# Antibody Fv design against a bacterial SWIM zinc finger family protein

Target: MDLMTFIGKSSEANIGKAIREFSFRPPRVEIVEERENLVKAYVSTSEGGNFAVMLSEDTASCGCRDNFQKGEICKHILVLVFHLIKERNP

Starting Fv, numbered sequentially along each chain: VH: QVQLQQSGPGLVKPSQTLSLTCGISGDTVTSNNVYFNWLRQSPSRGLEWLGRTHPKDPEQNDYAVSMKSRITINPDTSRNQFSLQLNSVTPEDTAVYYCARFPFYFVPNGSDYEDVWGRGTLVTVSS VL: QSVLTQPPSASGTPGQRVTISCSGSSSNIGKTNVNWYQQVPGKPPKLLIYYHDERPSGVSDRFSGSKSGTSASLAISGLQSEDEADYYCEAWDNSLDSNVFGGGTKLTVL

Co-folded model of the target and the binder:
């Protein structure tokens, strides 16, 4: 899957929120399943909460208000994306 | 099995505060991956969403804009329940009130999504 | 007037396929997720479809949802007498900053 696709679909505001999560206290990313075209994880951010996030091909989902109701690429999805990019490009 | 038990008065006078509670068994009010909601239903307005709380992240809390000035939804961890308070009620607030728990799901894997509802509480606002 | 428009009634005979429409706008169905609820008389609603076309566990695959433009549709195949209920669509409305429901459709199984 092309992780950059999810960043390209994102708003600057949500990108900024996700970047801020890495500044002082890294977010928790708990990978549940990882395959070539599927990642399932739990993401916890500074506000609290532990959100289920899934990446599948060019589709991303999260149980938070911004994604589940509004359809945005939320900060939780972007935290997972950034985490995976960092792990894959040491 | 998760179950929701509603309690509260069935009759409230105009201008008073409507106060309902929803007890939780088989889960906790601080459970991750769920939302706790209040809704109501009347013949004249149909089904209406009032608001929800997330146990950990207040950014996920939300109230219907039409209700926002009058409504409070609070978890109570010591009693494992959450409450609805609606201030300054009028006869237009007469309805069956429901509490509901909606869990998160991985999409497209919806097999884990299971909503749980209270039985409903008829609240009449009458002068 | 409901923000989302549903026909007030629908009917079919056992074994048939019935569809129930839900018309919205670009501020709701056109941009946001659509859910469907079933309400049997005397009981609370129950989620039937979420995210336009996903089914919770325990919901029969006879129920399916779809979305096109600013409209959504619920289809019930192999209609059975226990499908007789009220059906509601729901979506988030970005202009009203709230979840909004359709007025409901009473399904009768003849």
């Amino acid at each position: 899957m092309d992780l950059m696709t999810f960043i390209g679909k994102s708003s600057e505001a949500n990108i900024g929120k996700a970047i801020r999560e890495f500044s002082f206290r890294p977010p928790r990313v708990e990978i549940v399943e990882e395959r070539e075209n599927l990642v399932k994880a739990y993401v916890s951010t500074s506000e609290g909460g532990n959100f289920a996030v899934m990446l599948s091909e060019d589709t991303a989902s999260c149980g938070c208000r911004d994604n589940f109701q509004k359809g945005e690429i939320c900060k939780h999805i972007l935290v997972l994306v950034f985490h995976l990019i960092k792990e894959r490009n040491p | 099995q998760v179950q929701l038990q509603q309690s509260g008065p069935g009759l409230v006078k105009p201008s008073q505060t409507l106060s309902l509670t929803c007890g939780i068994s088989g889960d906790t009010v601080t459970s991750n991956n769920v939302y706790f909601n209040w809704l109501r239903q009347s013949p004249s307005r149909g089904l209406e969403w009032l608001g929800r709380t997330h146990p950990k992240d207040p950014e996920q809390n939300d109230y219907a804009v039409s209700m926002k000035s009058r409504i409070t939804i609070n978890p109570d961890t010591s009693r494992n329940q959450f409450s609805l308070q609606l201030n300054s009620v009028t006869p237009e607030d007469t309805a069956v009130y429901y509490c509901a728990r909606f869990p998160f799901y991985f999409v497209p894997n919806g097999s884990d999504y299971e909503d749980v509802w209270g039985r409903g509480t008829l609240v009449t606002v009458s002068s | 007037q409901s923000v989302l428009t549903q026909p007030p009634s629908a009917s079919g005979t056992p074994g048939q396929r019935v569809t129930i429409s839900c018309s919205g706008s670009s501020s709701n169905i056109g941009k946001t997720n659509v859910n469907w609820y079933q309400q049997v008389p005397g009981k609370p609603p129950k989620l039937l479809i979420y995210y336009h076309d996903e089914r919770p566990s325990g919901v029969s695959d006879r129920f399916s949802g779809s979305k096109s433009g600013t409209s959504a549709s619920l289809a019930i195949s192999g209609l059975q007498s226990e499908d007789e209920a009220d059906y509601y669509c729901e979506a988030w409305d970005n202009s009203l900053d709230s979840n909004v429901f359709g007025g409901g459709t009473k399904l009768t199984v003849l």

All structures and binding effects described here come from computation, and none has been measured.

## Round 1: VH N33S/F104W and VL W92T

Once VH N33S/F104W and VL W92T are introduced, the interaction with the target is predicted to weaken. In the starting design, VH F104 in CDR-H3 rests against target F51 and G63, VL W92 in CDR-L3 covers target Q69 and K70, and VH N33 grazes target Y42 and N50 to A52. The variant cannot be placed reliably, so its contacts are unknown. Shrinking one aromatic contact while enlarging another may spoil the fit. The starting design remains the current lead.

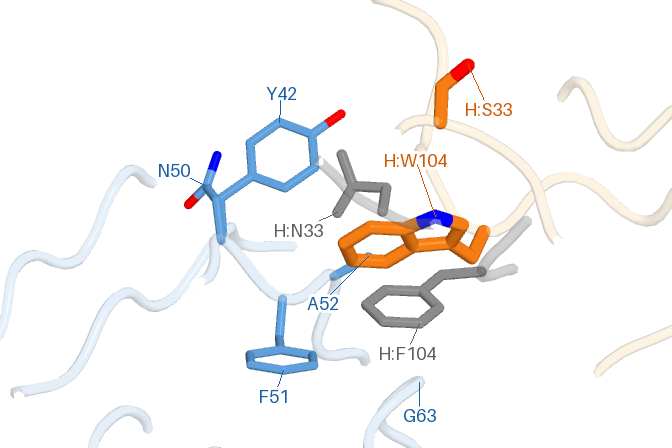
VH F104W and N33S near target F51, A52 and G63, with old side chains gray, new ones orange and target residues blue. In every panel, a dashed line is a polar contact in that particular model; only those that persist from model to model count as bonds in the text.

## Round 2: VH V34I/F104Y/N109D

Judged against the current lead, VH V34I/F104Y/N109D confers improved predicted binding. VH Y104 keeps the contacts with target F51 and G63, adds packing on A52, and hydrogen-bonds to the backbone of N50 and A52. VH D109 hydrogen-bonds to target Y42, whereas asparagine had no stable partner. VH P108 also gains contact with target K40, while VH position 34 stays off the interface.

Tyrosine plausibly suits this site because it keeps the ring and offers a hydroxyl to exposed backbone, although no mutation is tested alone. All three are carried forward.

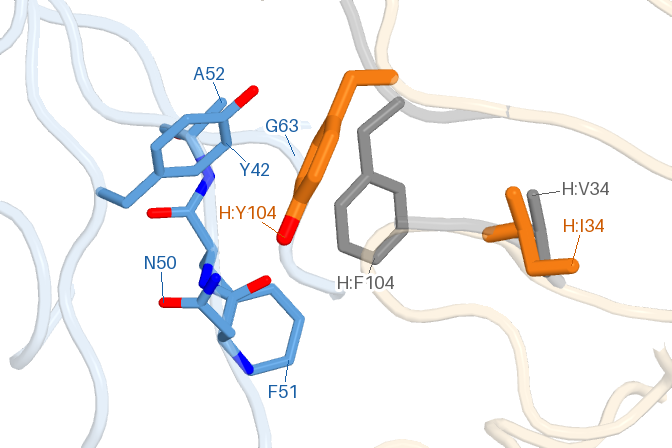
VH F104Y and V34I with target N50, F51, A52 and G63.

## Round 3: VL T32Y/D97S

Predicted binding verdict, VL T32Y/D97S in the binder: much worsened. VL T32 in CDR-L1 lies against target K70, while VL D97 has no lasting contact. No dependable complex emerges for the variant. Tyrosine may be too bulky at this spot, or the aspartate may help shape CDR-L3. Both mutations are dropped.

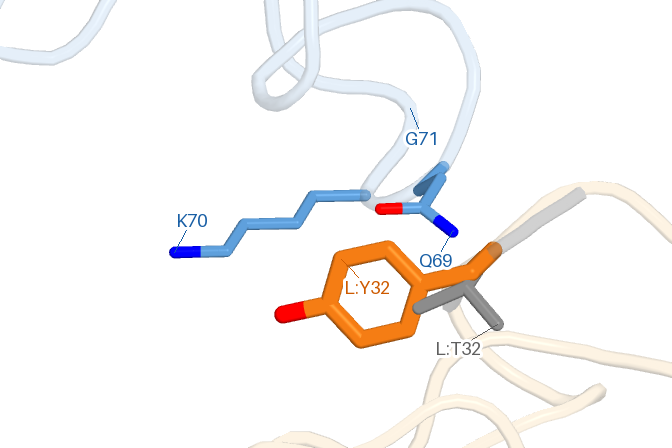
VL T32Y, overlaid on the earlier pose, beside target Q69, K70 and G71.

## Round 4: VH Y35Q/Y104F and VL K31V

Relative to the current lead, VH Y35Q/Y104F with VL K31V makes the modelled interaction far weaker. VH Y35 in CDR-H1 contacts target G63 and hydrogen-bonds to its backbone, and VL K31 only brushes target K70. The variant's placement is uncertain, but it gives up both the ring at VH 35 and the hydroxyl at VH 104, which could loosen the hold on the target backbone. The lead is unchanged.

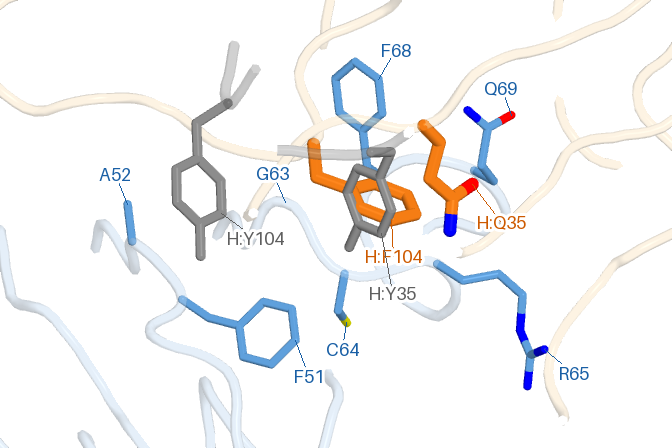
VH Y104F and Y35Q near target F51, A52, G63 and C64.

## Round 5: VH K56I/V107T and VL N99D

For the VH K56I/V107T and VL N99D variant, the prediction is much poorer binding. In the lead, VH K56 in CDR-H2 skims target E47 to G49, VH V107 skims target Y42, and VL N99 hydrogen-bonds to target Q69. The variant has no trustworthy pose, and these modest contacts do not readily explain so large a loss. The set is discarded.

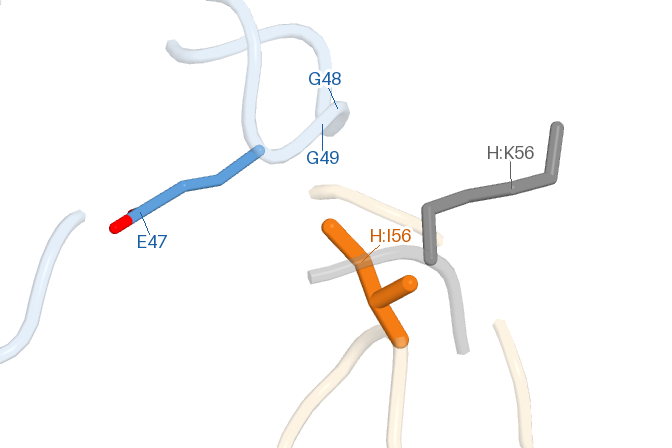
VH K56I beside target E47, G48 and G49.

## Round 6: VH V107T/P108E and VL N99D

The binder with VH V107T/P108E and VL N99D is expected to bind more avidly than the current lead. None of the new side chains holds a steady contact, so the packing of VH P108 on target V32, K40, Y42 and A52 disappears, as does the VL N99 bond to target Q69.

The pose shifts, however. VH N33 now meets target F51 and hydrogen-bonds to the A52 backbone, and VH F106 reaches target Y42. VH H54 leaves target F51, and VH D57 moves away from the like charge of target E47.

Removing proline may let CDR-H3 settle differently. Round 5 shares two of these mutations, so the contrast points to harm from VH K56I, help from VH P108E, or both. This variant becomes the lead.

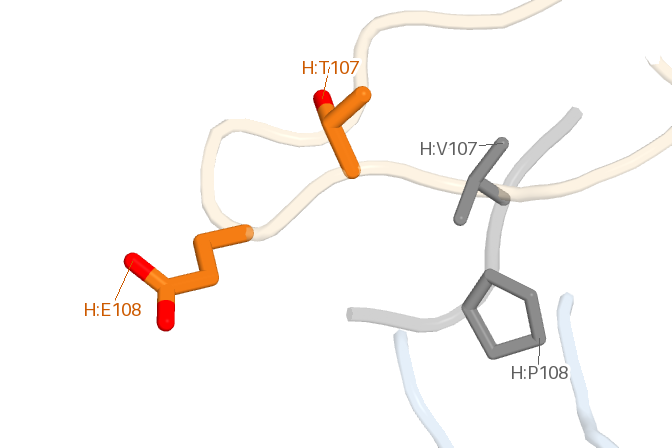
VH P108E and V107T, with the old binder overlaid on the new pose and no target residue near enough to draw.

## Round 7: VH Y104W/F106K and VL Y50P

Once VH Y104W/F106K and VL Y50P are introduced, the computed interaction weakens sharply. VH Y104 now sits against target G63 and F68, and VH F106 spreads across target V32, K40 to Y42, A52 and V53. Framework residue VL Y50 has no steady contact in this lead.

The variant's binding mode is unresolved. Lysine would put a charge on a largely nonpolar patch near target K40, and proline could distort the approach to CDR-L2. Nothing is retained.

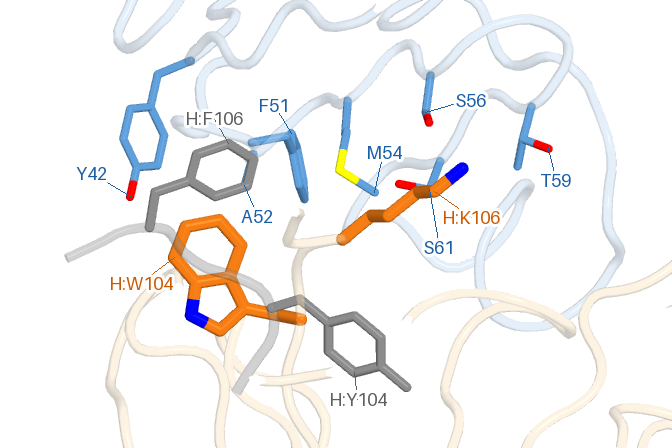
VH F106K and Y104W, overlaid on the earlier pose, near target Y42, F51, A52 and M54.

## Round 8: VH Y104T/Y105P and VL D99N

Judged against the current lead, VH Y104T/Y105P with VL D99N confers diminished predicted binding. VH T104 only grazes target A52 and G63, where tyrosine packed against G63 and F68. VH position 105 trades target Y42 for A52, S61 and C62. VL N99 regains its bond to target Q69, while VH P103 picks up target F68 and VL W92 picks up target R65. These gains apparently fail to offset the loss of two aromatic rings, and the lead stands.

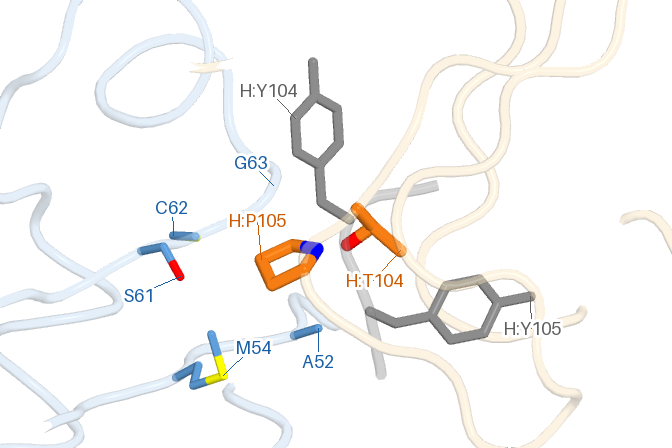
VH Y105P and Y104T, with the old binder overlaid on the new pose, near target A52, S61, C62 and G63.

## Round 9: VL T32S/N33F

Predicted binding verdict, VL T32S/N33F in the binder: greatly worsened. In the lead, VL T32 contacts target K70 and VL N33 hydrogen-bonds to the target N67 backbone. The variant cannot be positioned with confidence. Phenylalanine lacks the amide for that bond, and serine offers less packing surface, so either could contribute. Neither is kept.

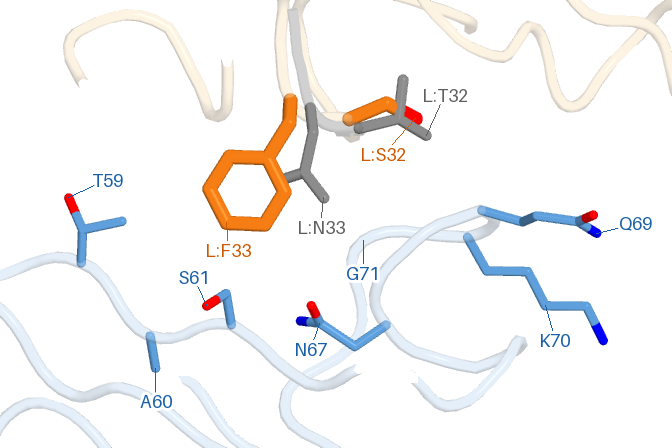
VL N33F and T32S, overlaid on the earlier pose, near target N67, Q69 and K70.

## Round 10: VH G110F and VL N33L

Relative to the current lead, VH G110F with VL N33L makes the predicted interaction far weaker. The VH G110 backbone hydrogen-bonds to target K40, and a large side chain might crowd that approach or change the loop's shape. Leucine at VL 33, like phenylalanine, cannot supply the side-chain bond to the target N67 backbone. With no reliable model of the complex, both explanations are tentative. The pair is dropped.

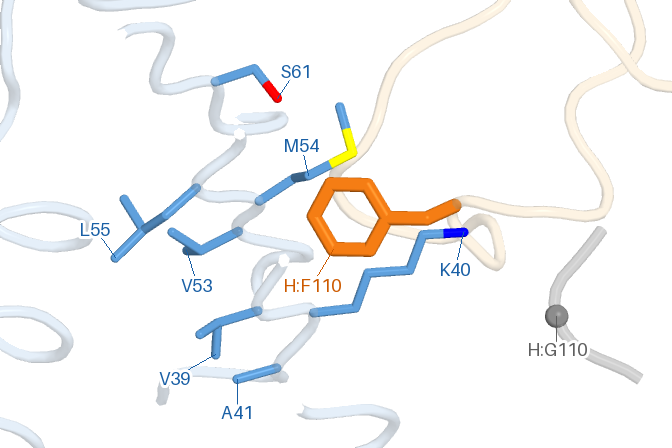
VH G110F, overlaid on the earlier pose, near target K40, V53 and M54.

## Round 11: VH Y104W and VL Y51F/E54K

For the VH Y104W and VL Y51F/E54K variant, the prediction is poorer binding. VH W104 preserves the packing on target G63 and F68. In CDR-L2, VL Y51 contacts target S61 and hydrogen-bonds to N67 and the C62 backbone, and phenylalanine keeps none of this. VL E54K gives up light contact with target M54 and S56.

Elsewhere, VH N33 loses its bond to target A52, VH Q60 gains target F51, and VH E59 forms a salt bridge with target K75 while nearing E47. The missing VL 51 hydroxyl is a plausible cause, though it is not isolated. The lead stays as it is.

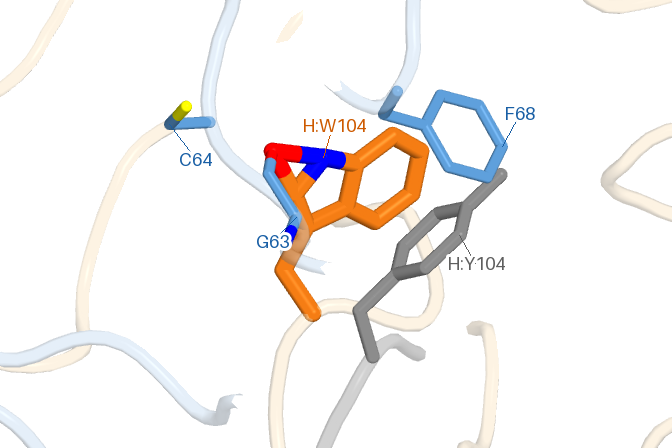
VH Y104W with target G63, C64 and F68.

## Round 12: VH S31T/P103R

The binder with VH S31T/P103R is expected to bind more avidly than the current lead. Neither position, in CDR-H1 and CDR-H3 respectively, touches the target steadily before or after. VH Y35 gains packing on target C64, and VH D57 returns to target E47 despite their like charges. The contacts do not clearly explain the gain, which may come indirectly from loop shape. Both mutations are carried forward.

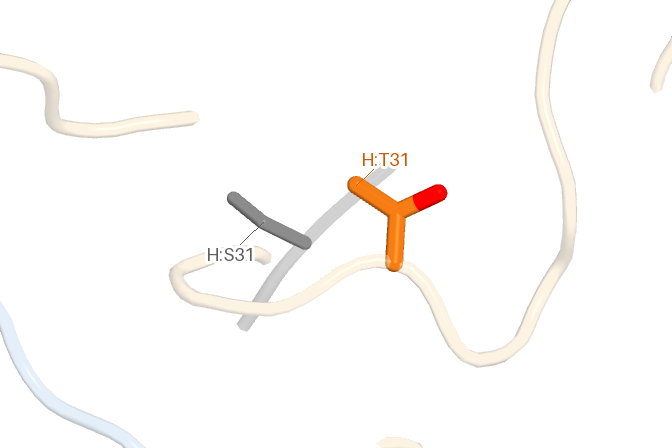
VH S31T, with no target residue near enough to draw.

## Round 13: VH Y35S/Y104H/F106M

Once VH Y35S/Y104H/F106M is introduced, the modelled interaction weakens greatly. VH S35 no longer reaches target C64. In the lead, VH Y104 lies along target A52 and S61 to G63 and hydrogen-bonds to S61. Histidine loses S61, although it bonds to the target A52 and G63 backbone. VH M106 keeps most of the phenylalanine's patch but misses target V53.

Contacts also vanish between VH N33 and target F51, VH D57 and target E47, and VH S111 and target M54. The smaller side chains seem to thin out the packing, and the variant is set aside.

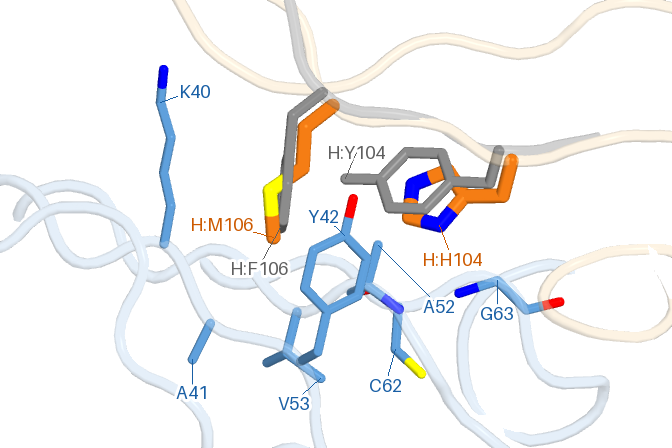
VH F106M and Y104H near target K40, Y42, A52, V53 and G63.

## Round 14: VH E59I/Y104H and VL Y50V

Judged against the current lead, VH E59I/Y104H with VL Y50V confers greatly diminished predicted binding. VH I59 escapes the like charge of target E47 but forfeits packing there and the salt bridge to target K75. VH H104 again loses target S61 and bonds to the G63 backbone, while VL V50 still contacts target F68 as tyrosine did.

VH N33 also leaves target F51 and A52, and VH Y35 leaves target C64. The lost salt bridge and shorter reach at VH 104 may share the blame. None is kept.

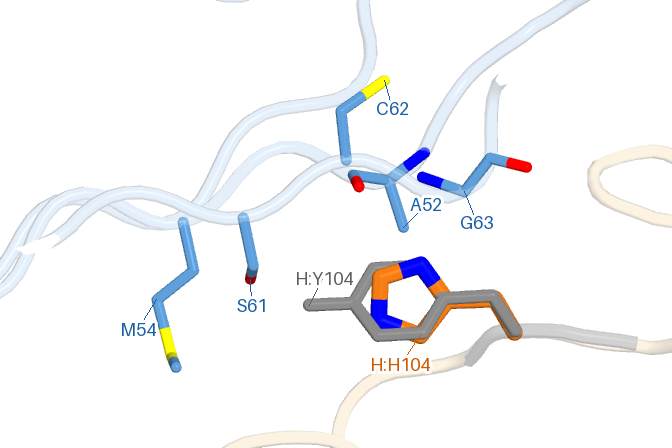
VH Y104H with target A52, S61, C62 and G63.

## Round 15: VH V29T/S111A

Predicted binding verdict, VH V29T/S111A in the binder: about steady. VH position 29 remains off the interface, and VH A111 contacts target M54 as serine did, suggesting that this hydroxyl is dispensable. The lead is retained.

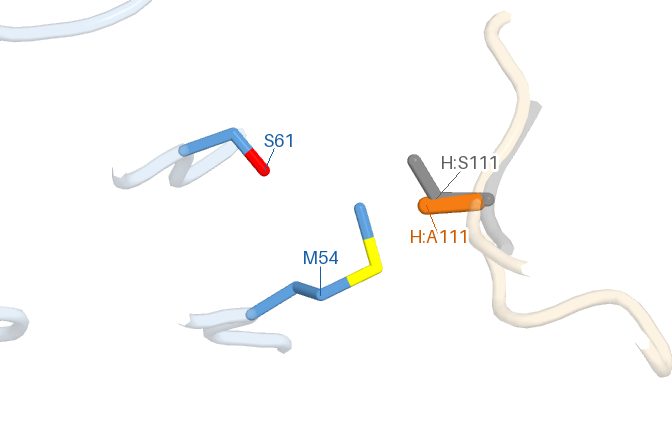
VH S111A near target M54 and S61.

## The final design

The round 12 design is the best overall, carrying VH S31T/V34I/P103R/F104Y/V107T/P108E/N109D and VL N99D. It is predicted to bind far better than the start, with moderate confidence in the modelled interface.

Final sequence: VH: QVQLQQSGPGLVKPSQTLSLTCGISGDTVTTNNIYFNWLRQSPSRGLEWLGRTHPKDPEQNDYAVSMKSRITINPDTSRNQFSLQLNSVTPEDTAVYYCARFRYYFTEDGSDYEDVWGRGTLVTVSS VL: QSVLTQPPSASGTPGQRVTISCSGSSSNIGKTNVNWYQQVPGKPPKLLIYYHDERPSGVSDRFSGSKSGTSASLAISGLQSEDEADYYCEAWDNSLDSDVFGGGTKLTVL

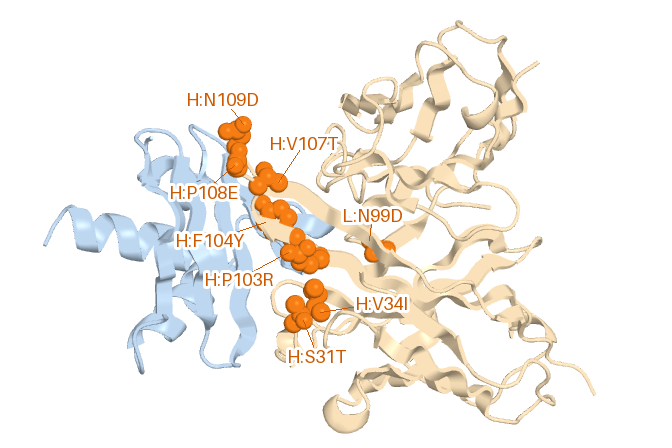
The final complex, with the target pale blue, the binder pale orange and side chains that differ from the start as orange spheres.

## What this target wants from a binder

The predictions favor aromatic packing combined with hydrogen bonds to exposed target backbone. VH F106 covers the strand surface around target V32, Y42, A52 and V53, and VH Y104 pairs a ring along target S61 to G63 with a bond to S61. VH Y35 on target C64, VL Y51 on S61, C62, N67 and F68, and VL W92 on Q69 and K70 extend that pattern.

Smaller polar residues complete the modelled interface. Asparagines at VH 33 and VL 33 bond to target backbone, VL T32 fits against target K70, and acidic VH E59 and D62 pair with target K75 and R65. The backbone of VH T107, E108 and G110 engages target K40. Improved variants also replace the prolines at VH 103 and 108, so positions without steady side-chain contact merit attention.

The predictions disfavor variants that replace VH Y104, shrink VH Y35, put lysine or methionine at VH 106, add bulk at VH 110 or VL 32, or strip the polar groups from VH 59, VL 33 or VL 51. Because every round combines mutations, each of these preferences remains an inference.